# Building a Binder for a Nudix Hydrolase Surface, One Substitution at a Time

The target is a Nudix hydrolase domain-containing protein, and the sequence shown may be just one domain of it. Nudix enzymes typically cleave nucleoside diphosphates linked to another group.

The site poses a mixed chemical problem. Part of it is greasy and aromatic, with Pro27, Tyr28, Leu72 and Tyr78. Around that lie arginines, including Arg23, Arg38, Arg74 and Arg113, while Glu52, Glu55, Glu56 and Glu97 form an acidic patch. A binder has to bury oily side chains in some places and match charge in others, often only a few residues apart.

Target sequence: MTDQPNAASVGIVRDGRILLIKRAFAPYQNLWTFPGGRMDPGETIEQCAIREVQEELGIVIRNPRHAITQELGRHGAYRLAVFTTTDFSGAITPSDEISDHKWADPGMLPALRTTSRLDDVIRECFKVLGLSW

The binder is a 92-residue miniprotein. In the starting model, its Phe45, Phe46, Phe81, Ile84 and Phe86 cover much of the greasy surface, while its Glu12 and Asp26 form salt bridges with the target's Arg74.

Starting binder: ERKMRLSKEDEEEVYEFIKSLGIDADKHAEIIYNEVLNAVVLPFFFVPLSEEDKKKIKEKLIEVLKRNGFDVKVEVGESKFGGINFFQVRKV

A model of the two together, with the target as the first chain:
Amino acid sequence: MTDQPNAASVGIVRDGRILLIKRAFAPYQNLWTFPGGRMDPGETIEQCAIREVQEELGIVIRNPRHAITQELGRHGAYRLAVFTTTDFSGAITPSDEISDHKWADPGMLPALRTTSRLDDVIRECFKVLGLSW
Amino acid sequence: ERKMRLSKEDEEEVYEFIKSLGIDADKHAEIIYNEVLNAVVLPFFFVPLSEEDKKKIKEKLIEVLKRNGFDVKVEVGESKFGGINFFQVRKV
């Protein structure tokens, strides 16, 4: 009960590809990852996922499904709930936190410098959606 | 260019130093390496750091990396996406 997520990210999938963003600033500067961030006071973890995507990319997601929860820090002080969806609308309008974005397929991933275990996280997203990666 | 890395022993020295300041490093901190920037990054997850603690941690990182043959500069900040105080250490 004390192991609740305190941050969220979202794997947004379209046409067999997943949306990755490149972080502009530390601590993960110039690394590719999912959009996301920590919960604000008073919101649910799903509300956090939706809000972070809107803030960072200007798009609205719907029907986010939990894929996996990652623990960061040596004993998991940052508990990141990863959601995934194919249901989104709007034009991508990146915030200043994002220096680049890309709809990635499996062939592109080895050339991208990513946050840790991003390939495993992507596989969980596709698994939850019933899609092939 | 030689990648900046800490030995396992030097990593543990950094964690033990943080613990000596009263901060549970096992829970709240993790040394990571950003290979794109050739940087050592030390995020602190969901724990406030006083300005005194920030100064001490910065000095410890400089000391340890200098022992490893690196002259460094340290950026100290808070993540724009929230919840993370961090130290980003880069070669001068």

No laboratory measurements lie behind this account: the structures and the binding outcomes are all computed.

## Lysine 80 to glutamate, phenylalanine 86 to tyrosine

Two changes were made to the binder: lysine 80 to glutamate and phenylalanine 86 to tyrosine. The predicted outcome for binding was no real change, so the starting design remained the best so far. Lys80, in a loop, had rested against the target's Phe25 and Glu97. Glu80 kept only Glu97, a residue of the same charge. On strand 4, Tyr86 held the same target neighbors as Phe86 had, Ala26 and Pro27, which may be why little shifted there.

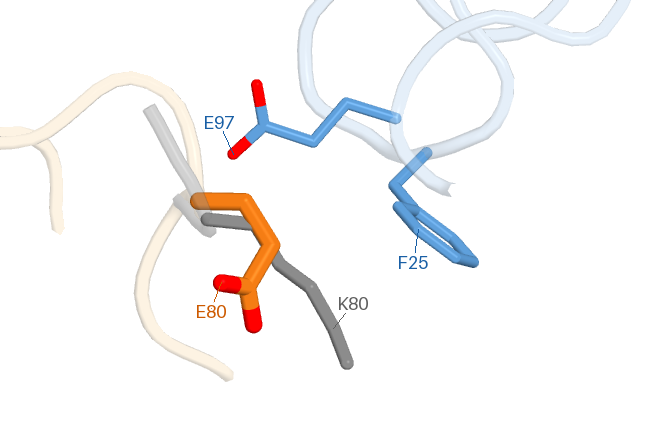
Binder residue 80 after lysine 80 to glutamate (old side chain gray, new one orange), near target residues Phe25 and Glu97 in blue. Throughout, dashed lines are the polar contacts of just the one model drawn; only those that persist from model to model count as bonds in the text.

## Valine 36 to aspartate, lysine 80 to glutamate

The next design combined valine 36 to aspartate with lysine 80 to glutamate; binding to the target rose, per the model, and both substitutions were carried forward. Val36, in a loop, had lain against the target's Asn30 and Arg113. Asp36 formed a hydrogen bond with Asn30 and a salt bridge with Arg113. A likely reason is that a negative side chain suits an arginine better than a greasy one does. The pair was tested together, so the credit can't be assigned for certain.

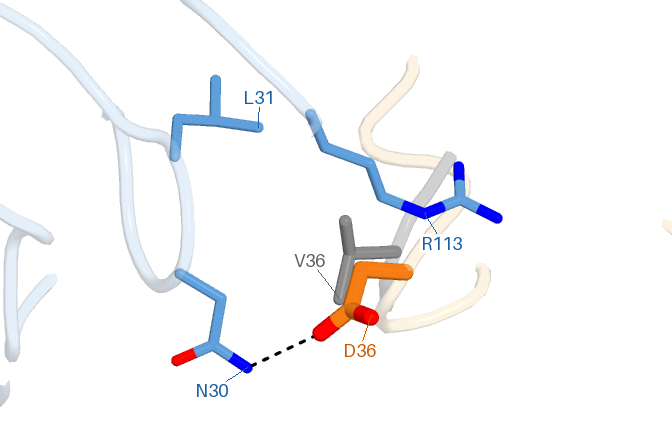
Valine 36 to aspartate on the binder, with target residues Asn30, Leu31 and Arg113.

## Phenylalanine 46 to leucine, glycine 82 to leucine, phenylalanine 86 to tyrosine

This variant carried phenylalanine 46 to leucine, glycine 82 to leucine and phenylalanine 86 to tyrosine. Its predicted affinity was higher than that of the best design so far, and it took over that place. In the loop at 46, leucine kept contact with the target's Asn6 and Tyr78, gave up Arg38 and reached Ala77. Gly82, in another loop, had made almost no contact; Leu82 sat against Tyr28 and Tyr78, and its backbone hydrogen-bonded to Tyr78. Tyr86 again kept Ala26 and Pro27. The added greasy surface at 82 may have helped, but the three changes were not separated.

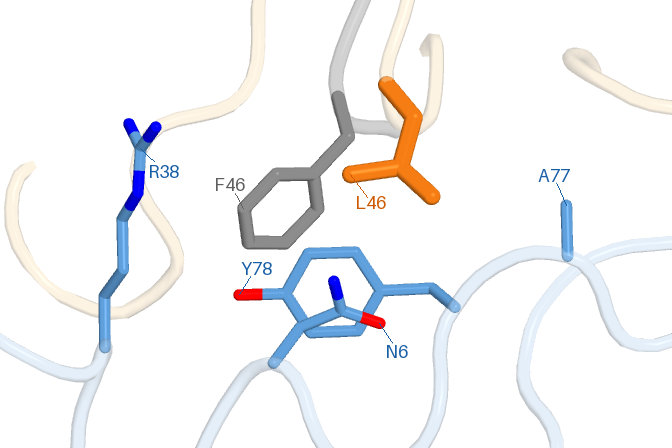
Phenylalanine 46 to leucine on the binder, with target residues Asn6, Arg38, Ala77 and Tyr78.

## Glutamate 30 to glutamine, glutamate 80 to leucine, glutamine 88 to alanine

Three changes were made to the binder: glutamate 30 to glutamine, glutamate 80 to leucine and glutamine 88 to alanine. The predicted outcome for binding was a steep decline, and none was kept. On strand 1, the Glu30 side chain had hydrogen-bonded to the backbone of the target's Gly73; Gln30 only touched that glycine. On strand 4, Gln88 had hydrogen-bonded to Gln29 and rested on Ala26, and Ala88 did neither. Leu80 found no lasting partner. The lost hydrogen bonds probably contributed, though the shares are unknown.

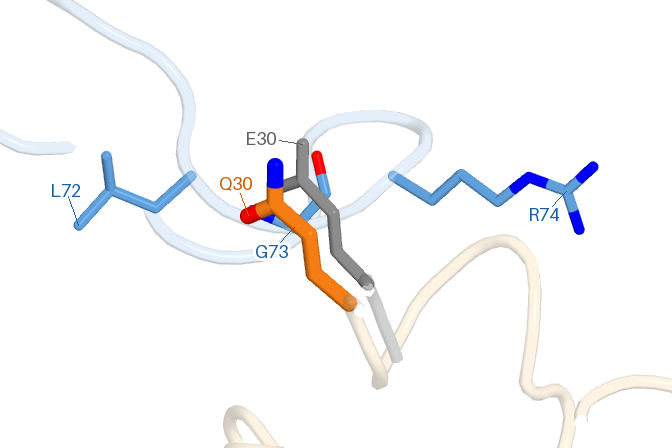
Glutamate 30 to glutamine on the binder, with target residues Leu72, Gly73 and Arg74.

## Phenylalanine 45 to proline, glutamate 80 to aspartate, leucine 82 to valine

Also tried were phenylalanine 45 to proline, glutamate 80 to aspartate and leucine 82 to valine; predicted binding dropped sharply, and the best design so far stood. Phe45, on strand 2, had covered the target's Leu72, Gly73 and Tyr78, but Pro45 touched only Tyr78. Val82 kept Tyr28 but lost both the packing and the backbone hydrogen bond to Tyr78. Asp80 gained a backbone-to-backbone hydrogen bond with Arg38. The smaller side chains at 45 and 82 plausibly left greasy surface uncovered, but the three effects can't be told apart.

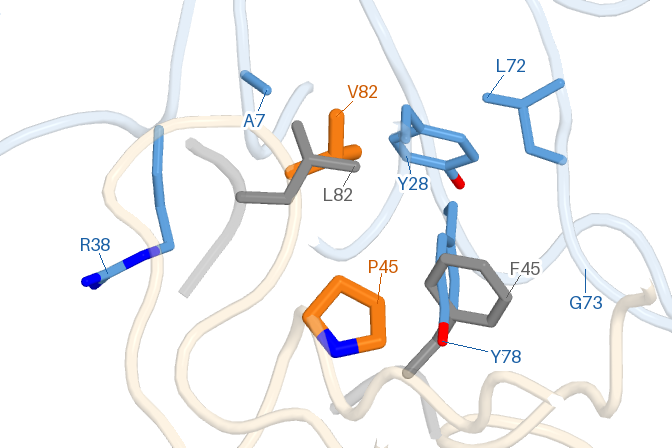
Phenylalanine 45 to proline and leucine 82 to valine on the binder, with target residues including Tyr28, Leu72, Gly73 and Tyr78.

## Tyrosine 86 to isoleucine

The variant with tyrosine 86 to isoleucine had a far lower predicted affinity than the best design so far and was dropped. Tyr86 had lain against the target's Ala26 and Pro27. With Ile86, the model could not settle on a reliable placement of the two proteins, so there are no new contacts to compare. Isoleucine is greasy but has no ring, which suggests that an aromatic side chain matters at this spot on strand 4.

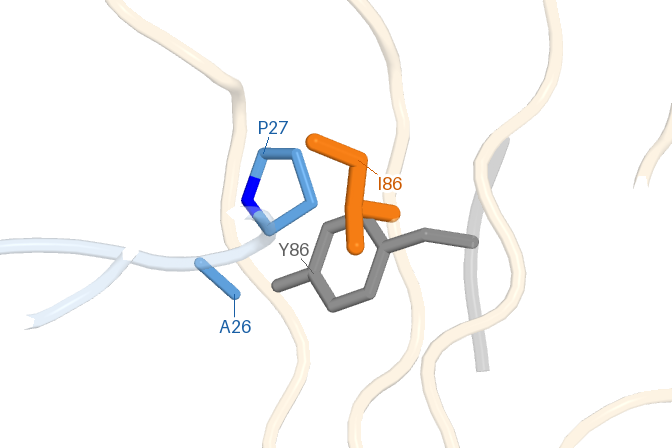
Tyrosine 86 to isoleucine on the binder, with target residues Ala26 and Pro27.

## Phenylalanine 81 to arginine

One change was made to the binder, phenylalanine 81 to arginine. The predicted outcome for binding was an improvement, and the arginine was carried forward. Phe81, in a loop, had covered the target's Arg23, Tyr28, Gly36 and Gly37. Arg81 turned to the acidic patch instead, with salt bridges to Glu52, Glu55, Glu56 and Glu97. Its backbone kept a hydrogen bond with Arg38. It also lay near Arg23 and Arg51, which share its charge, but the four glutamates probably outweighed them.

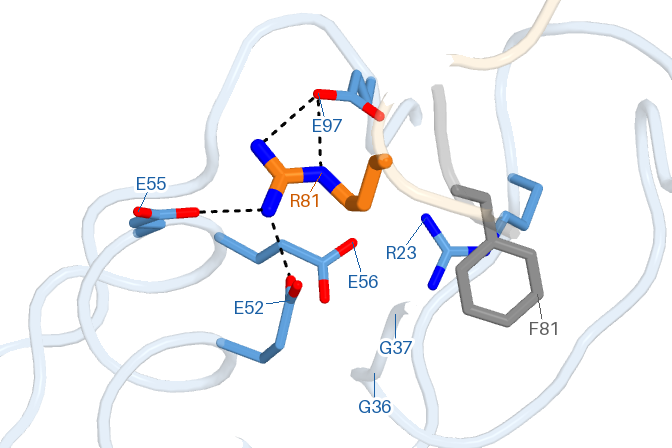
Phenylalanine 81 to arginine on the binder, with target residues including Arg23, Glu52, Glu55, Glu56 and Glu97.

## Glutamate 12 to valine, lysine 27 to glutamine, leucine 82 to histidine

The next design combined glutamate 12 to valine, lysine 27 to glutamine and leucine 82 to histidine; binding fell far below the best design so far, per the model, and all three were discarded. On helix 1, Val12 could not replace Glu12's salt bridge with the target's Arg74. In the loop at 27, contact with Ala77 changed from packing to a backbone-to-backbone hydrogen bond. His82 left Pro27 and Tyr28 for Arg23 and the backbone of Gly36. The lost salt bridge is one plausible cause among three changes.

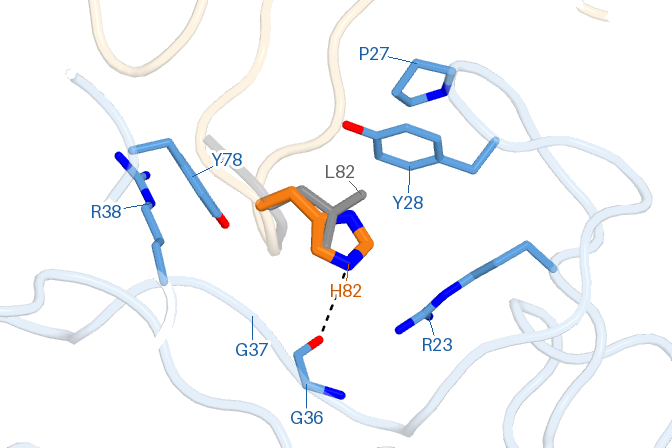
Leucine 82 to histidine on the binder, with target residues including Arg23, Tyr28, Gly36 and Tyr78.

## Isoleucine 32 to methionine, lysine 55 to glutamate, leucine 65 to phenylalanine

This variant carried isoleucine 32 to methionine, lysine 55 to glutamate and leucine 65 to phenylalanine. Its predicted affinity was similar to that of the best design so far, which stayed in place. On strand 1, Met32 rested on the target's Tyr28 just as Ile32 had. Residues 55 and 65, both on helix 2, had no lasting contact with the target before or after. With so little altered at the interface, a flat result is unsurprising.

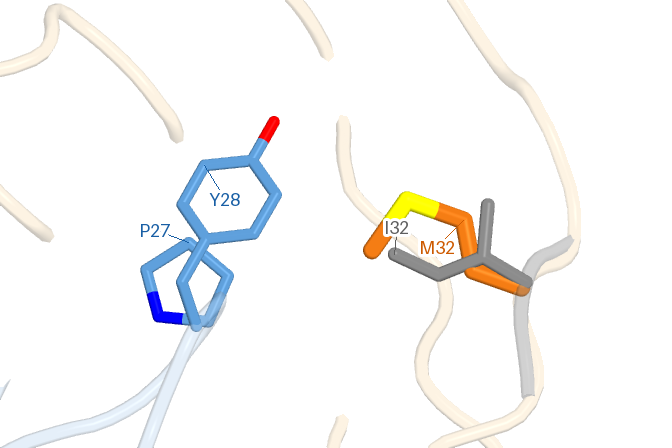
Isoleucine 32 to methionine on the binder, with target residues Pro27 and Tyr28.

## Proline 43 to methionine

A single change was made to the binder, proline 43 to methionine. The predicted outcome for binding was an improvement, and this became the best design so far. Pro43, on strand 2, had made no lasting contact with the target, whereas Met43 lay against Pro27 and Tyr28. The likely gain is extra greasy contact from a longer side chain. Asp36 lost its packing on Arg113 in this model.

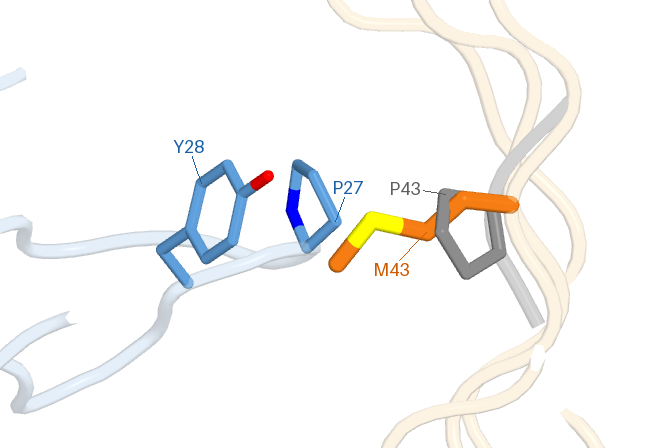
Proline 43 to methionine on the binder, with target residues Pro27 and Tyr28.

## Isoleucine 84 to threonine

Isoleucine 84 to threonine was tried alone; binding to the target dropped, per the model, and isoleucine stayed. Ile84, on strand 4, had packed against the target's Pro27, which Thr84 hardly met. Threonine is smaller and more polar, so it probably fills this greasy spot less well. Small new contacts elsewhere, from Asn34 to Leu31 and from Asp36 to Asn30, did not make up for it.

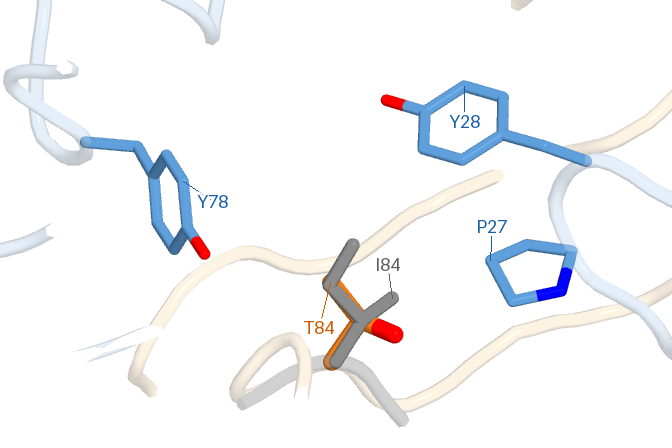
Isoleucine 84 to threonine on the binder, with target residues Pro27, Tyr28 and Tyr78.

## Isoleucine 32 to methionine

Here isoleucine 32 to methionine returned without companions, in a binder that now had Met43. Its predicted affinity was higher than that of the best design so far, and it was carried forward. Met32 kept the target's Tyr28 and also touched Leu31, a contact missing from its earlier test. That extra greasy contact may explain the gain. Whether the different result came from Met43 or from the absence of the helix 2 changes is unresolved.

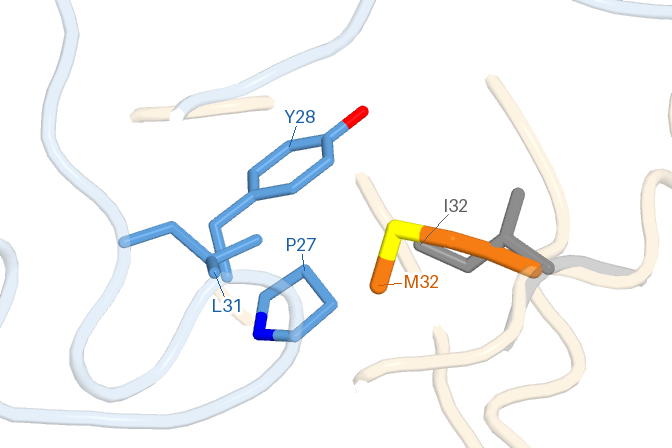
Isoleucine 32 to methionine on the binder, with target residues Pro27, Tyr28 and Leu31.

## Aspartate 36 to phenylalanine, glutamate 80 to lysine, arginine 81 to tyrosine

Three changes were made to the binder: aspartate 36 to phenylalanine, glutamate 80 to lysine and arginine 81 to tyrosine. The predicted outcome for binding was a decline, and the best design so far was unchanged. Phe36 packed on the target's Asn30 and Arg113 but lost the hydrogen bond to Asn30. Lys80 lost its backbone hydrogen bond to Arg38. Tyr81 covered Arg23, Tyr28, Gly36 and Gly37 but gave up all four salt bridges. Losing that charge pairing is a plausible cause, though not an isolated one.

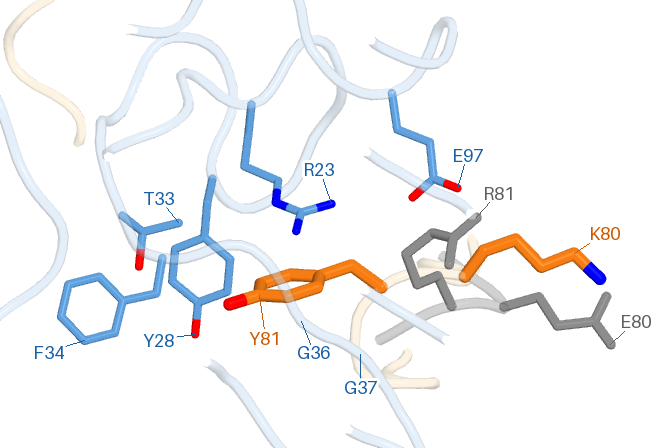
Arginine 81 to tyrosine and glutamate 80 to lysine on the binder, with target residues including Arg23, Tyr28, Gly36 and Glu97.

## Phenylalanine 45 to tryptophan, arginine 81 to tyrosine, tyrosine 86 to serine

The next design combined phenylalanine 45 to tryptophan, arginine 81 to tyrosine and tyrosine 86 to serine; predicted binding fell steeply, and none was kept. Trp45 held the same target residues as Phe45: Leu72, Gly73 and Tyr78. Tyr81 again lost the salt bridges, although its side chain hydrogen-bonded to the backbone of Phe34. Ser86 had only slight contact with Ala26 and Pro27. The small, polar serine may have been costly, in line with the isoleucine result at 86, but the loss was shared among three changes.

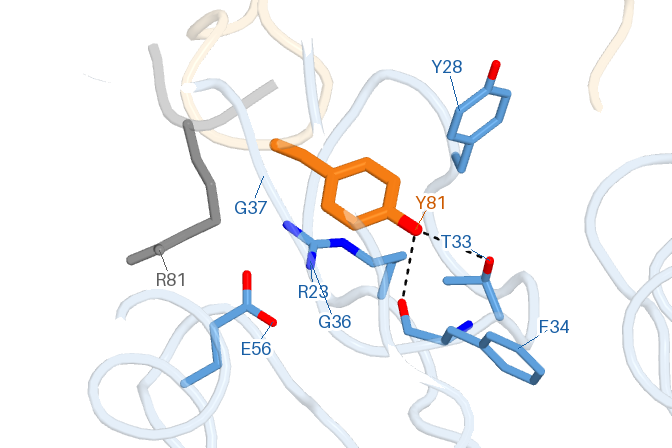
Arginine 81 to tyrosine on the binder, with target residues including Arg23, Tyr28, Phe34 and Glu56.

## Leucine 46 to asparagine, arginine 81 to phenylalanine

This variant carried leucine 46 to asparagine and arginine 81 to phenylalanine. Its predicted affinity was lower than that of the best design so far, and both were dropped. Asn46 hydrogen-bonded to the target's Asn6 and to the backbone of Ala77 while still touching Tyr78. Phe81 returned to Arg23, Tyr28, Gly36 and Gly37, without the salt bridges to the glutamates. Glu12 also lost its salt bridge with Arg74. Fewer charge pairs may account for the decline, though position 46 could have played a part.

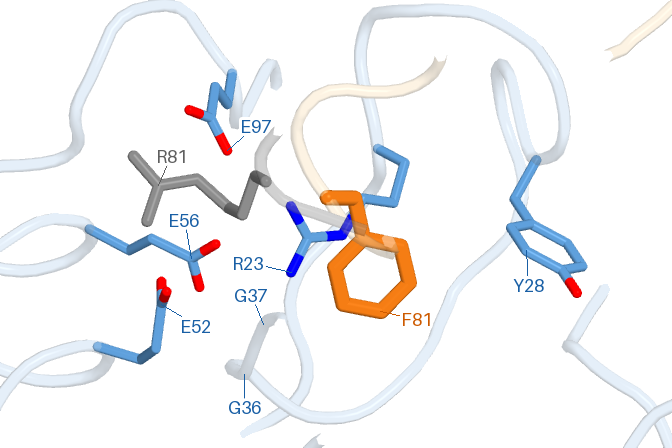
Arginine 81 to phenylalanine on the binder, with target residues including Arg23, Tyr28, Glu52, Glu56 and Glu97.

## Glutamate 80 to lysine

One change was made to the binder, glutamate 80 to lysine. The predicted outcome for binding was no real change, and glutamate was kept. Before and after, the one steady contact was a hydrogen bond from the binder's backbone at 80 to the target's Arg38. Since the side chain was not involved, reversing its charge probably mattered little.

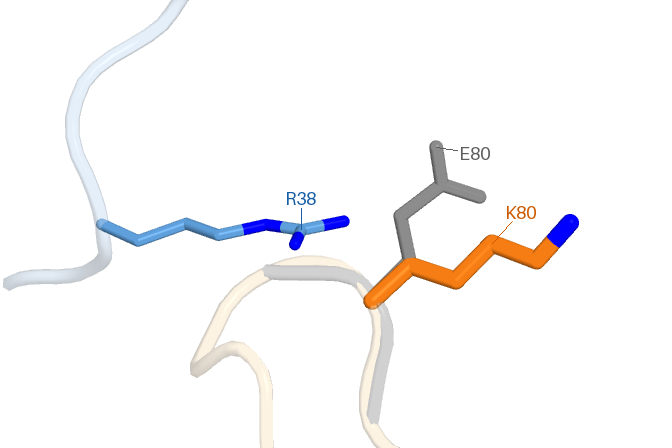
Glutamate 80 to lysine on the binder, with target residue Arg38.

## Glutamine 88 to histidine

Glutamine 88 to histidine was also tried alone; binding to the target dropped, per the model, and glutamine stayed. His88, on strand 4, still rested on the target's Ala26 but no longer hydrogen-bonded to Gln29. That lost bond is the likeliest reason for the decline.

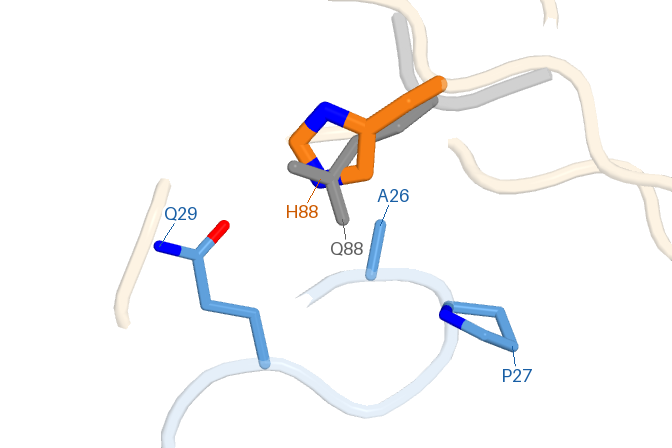
Glutamine 88 to histidine on the binder, with target residues Ala26, Pro27 and Gln29.

## The final design

The overall best was the design that gained methionine 32. It differs from the start by Met32, Asp36, Met43, Leu46, Glu80, Arg81, Leu82 and Tyr86, and its predicted binding is far better than the starting design's.

Final binder: ERKMRLSKEDEEEVYEFIKSLGIDADKHAEIMYNEDLNAVVLMFFLVPLSEEDKKKIKEKLIEVLKRNGFDVKVEVGESERLGINYFQVRKV

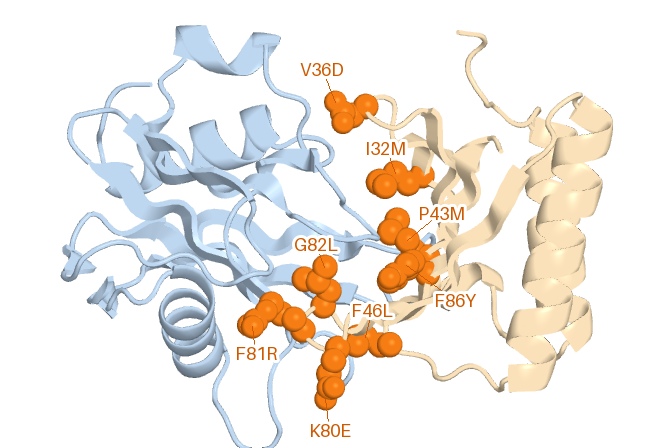
The whole final complex, with the target in pale blue, the binder in pale orange and the side chains that differ from the start as orange spheres.

## What this target wants from a binder

The predictions favor greasy side chains over the target's Pro27 and Tyr28. Methionine at 43 and isoleucine at 84 have the clearest support, each from a change made alone. Methionine at 32 helped alone but was neutral in company. Leucine at 82 arrived in a successful group, and the groups that replaced it fared far worse, so its support is indirect.

Position 86 calls for an aromatic ring against Ala26 and Pro27: isoleucine alone was predicted to be far worse, while phenylalanine and tyrosine looked much alike. Phenylalanine at 45 is best kept, although both of its replacements were tested in groups.

Charge should follow the target's own. Arginine at 81, facing Glu52, Glu55, Glu56 and Glu97, improved the prediction alone, and both groups with tyrosine there and the one with phenylalanine did worse. Aspartate at 36, near Asn30 and Arg113, and glutamate at 12, facing Arg74, look useful but were never isolated. At 80, lysine and glutamate came out about equal.

Polar partners count too. Glutamine at 88 is favored for its hydrogen bond to Gln29, and glutamate at 30 probably earns its place at the backbone of Gly73. What to avoid, on these predictions, is a small or polar side chain over the greasy patch, a ringless one at 86, and the loss of arginine 81's charge beside the glutamates.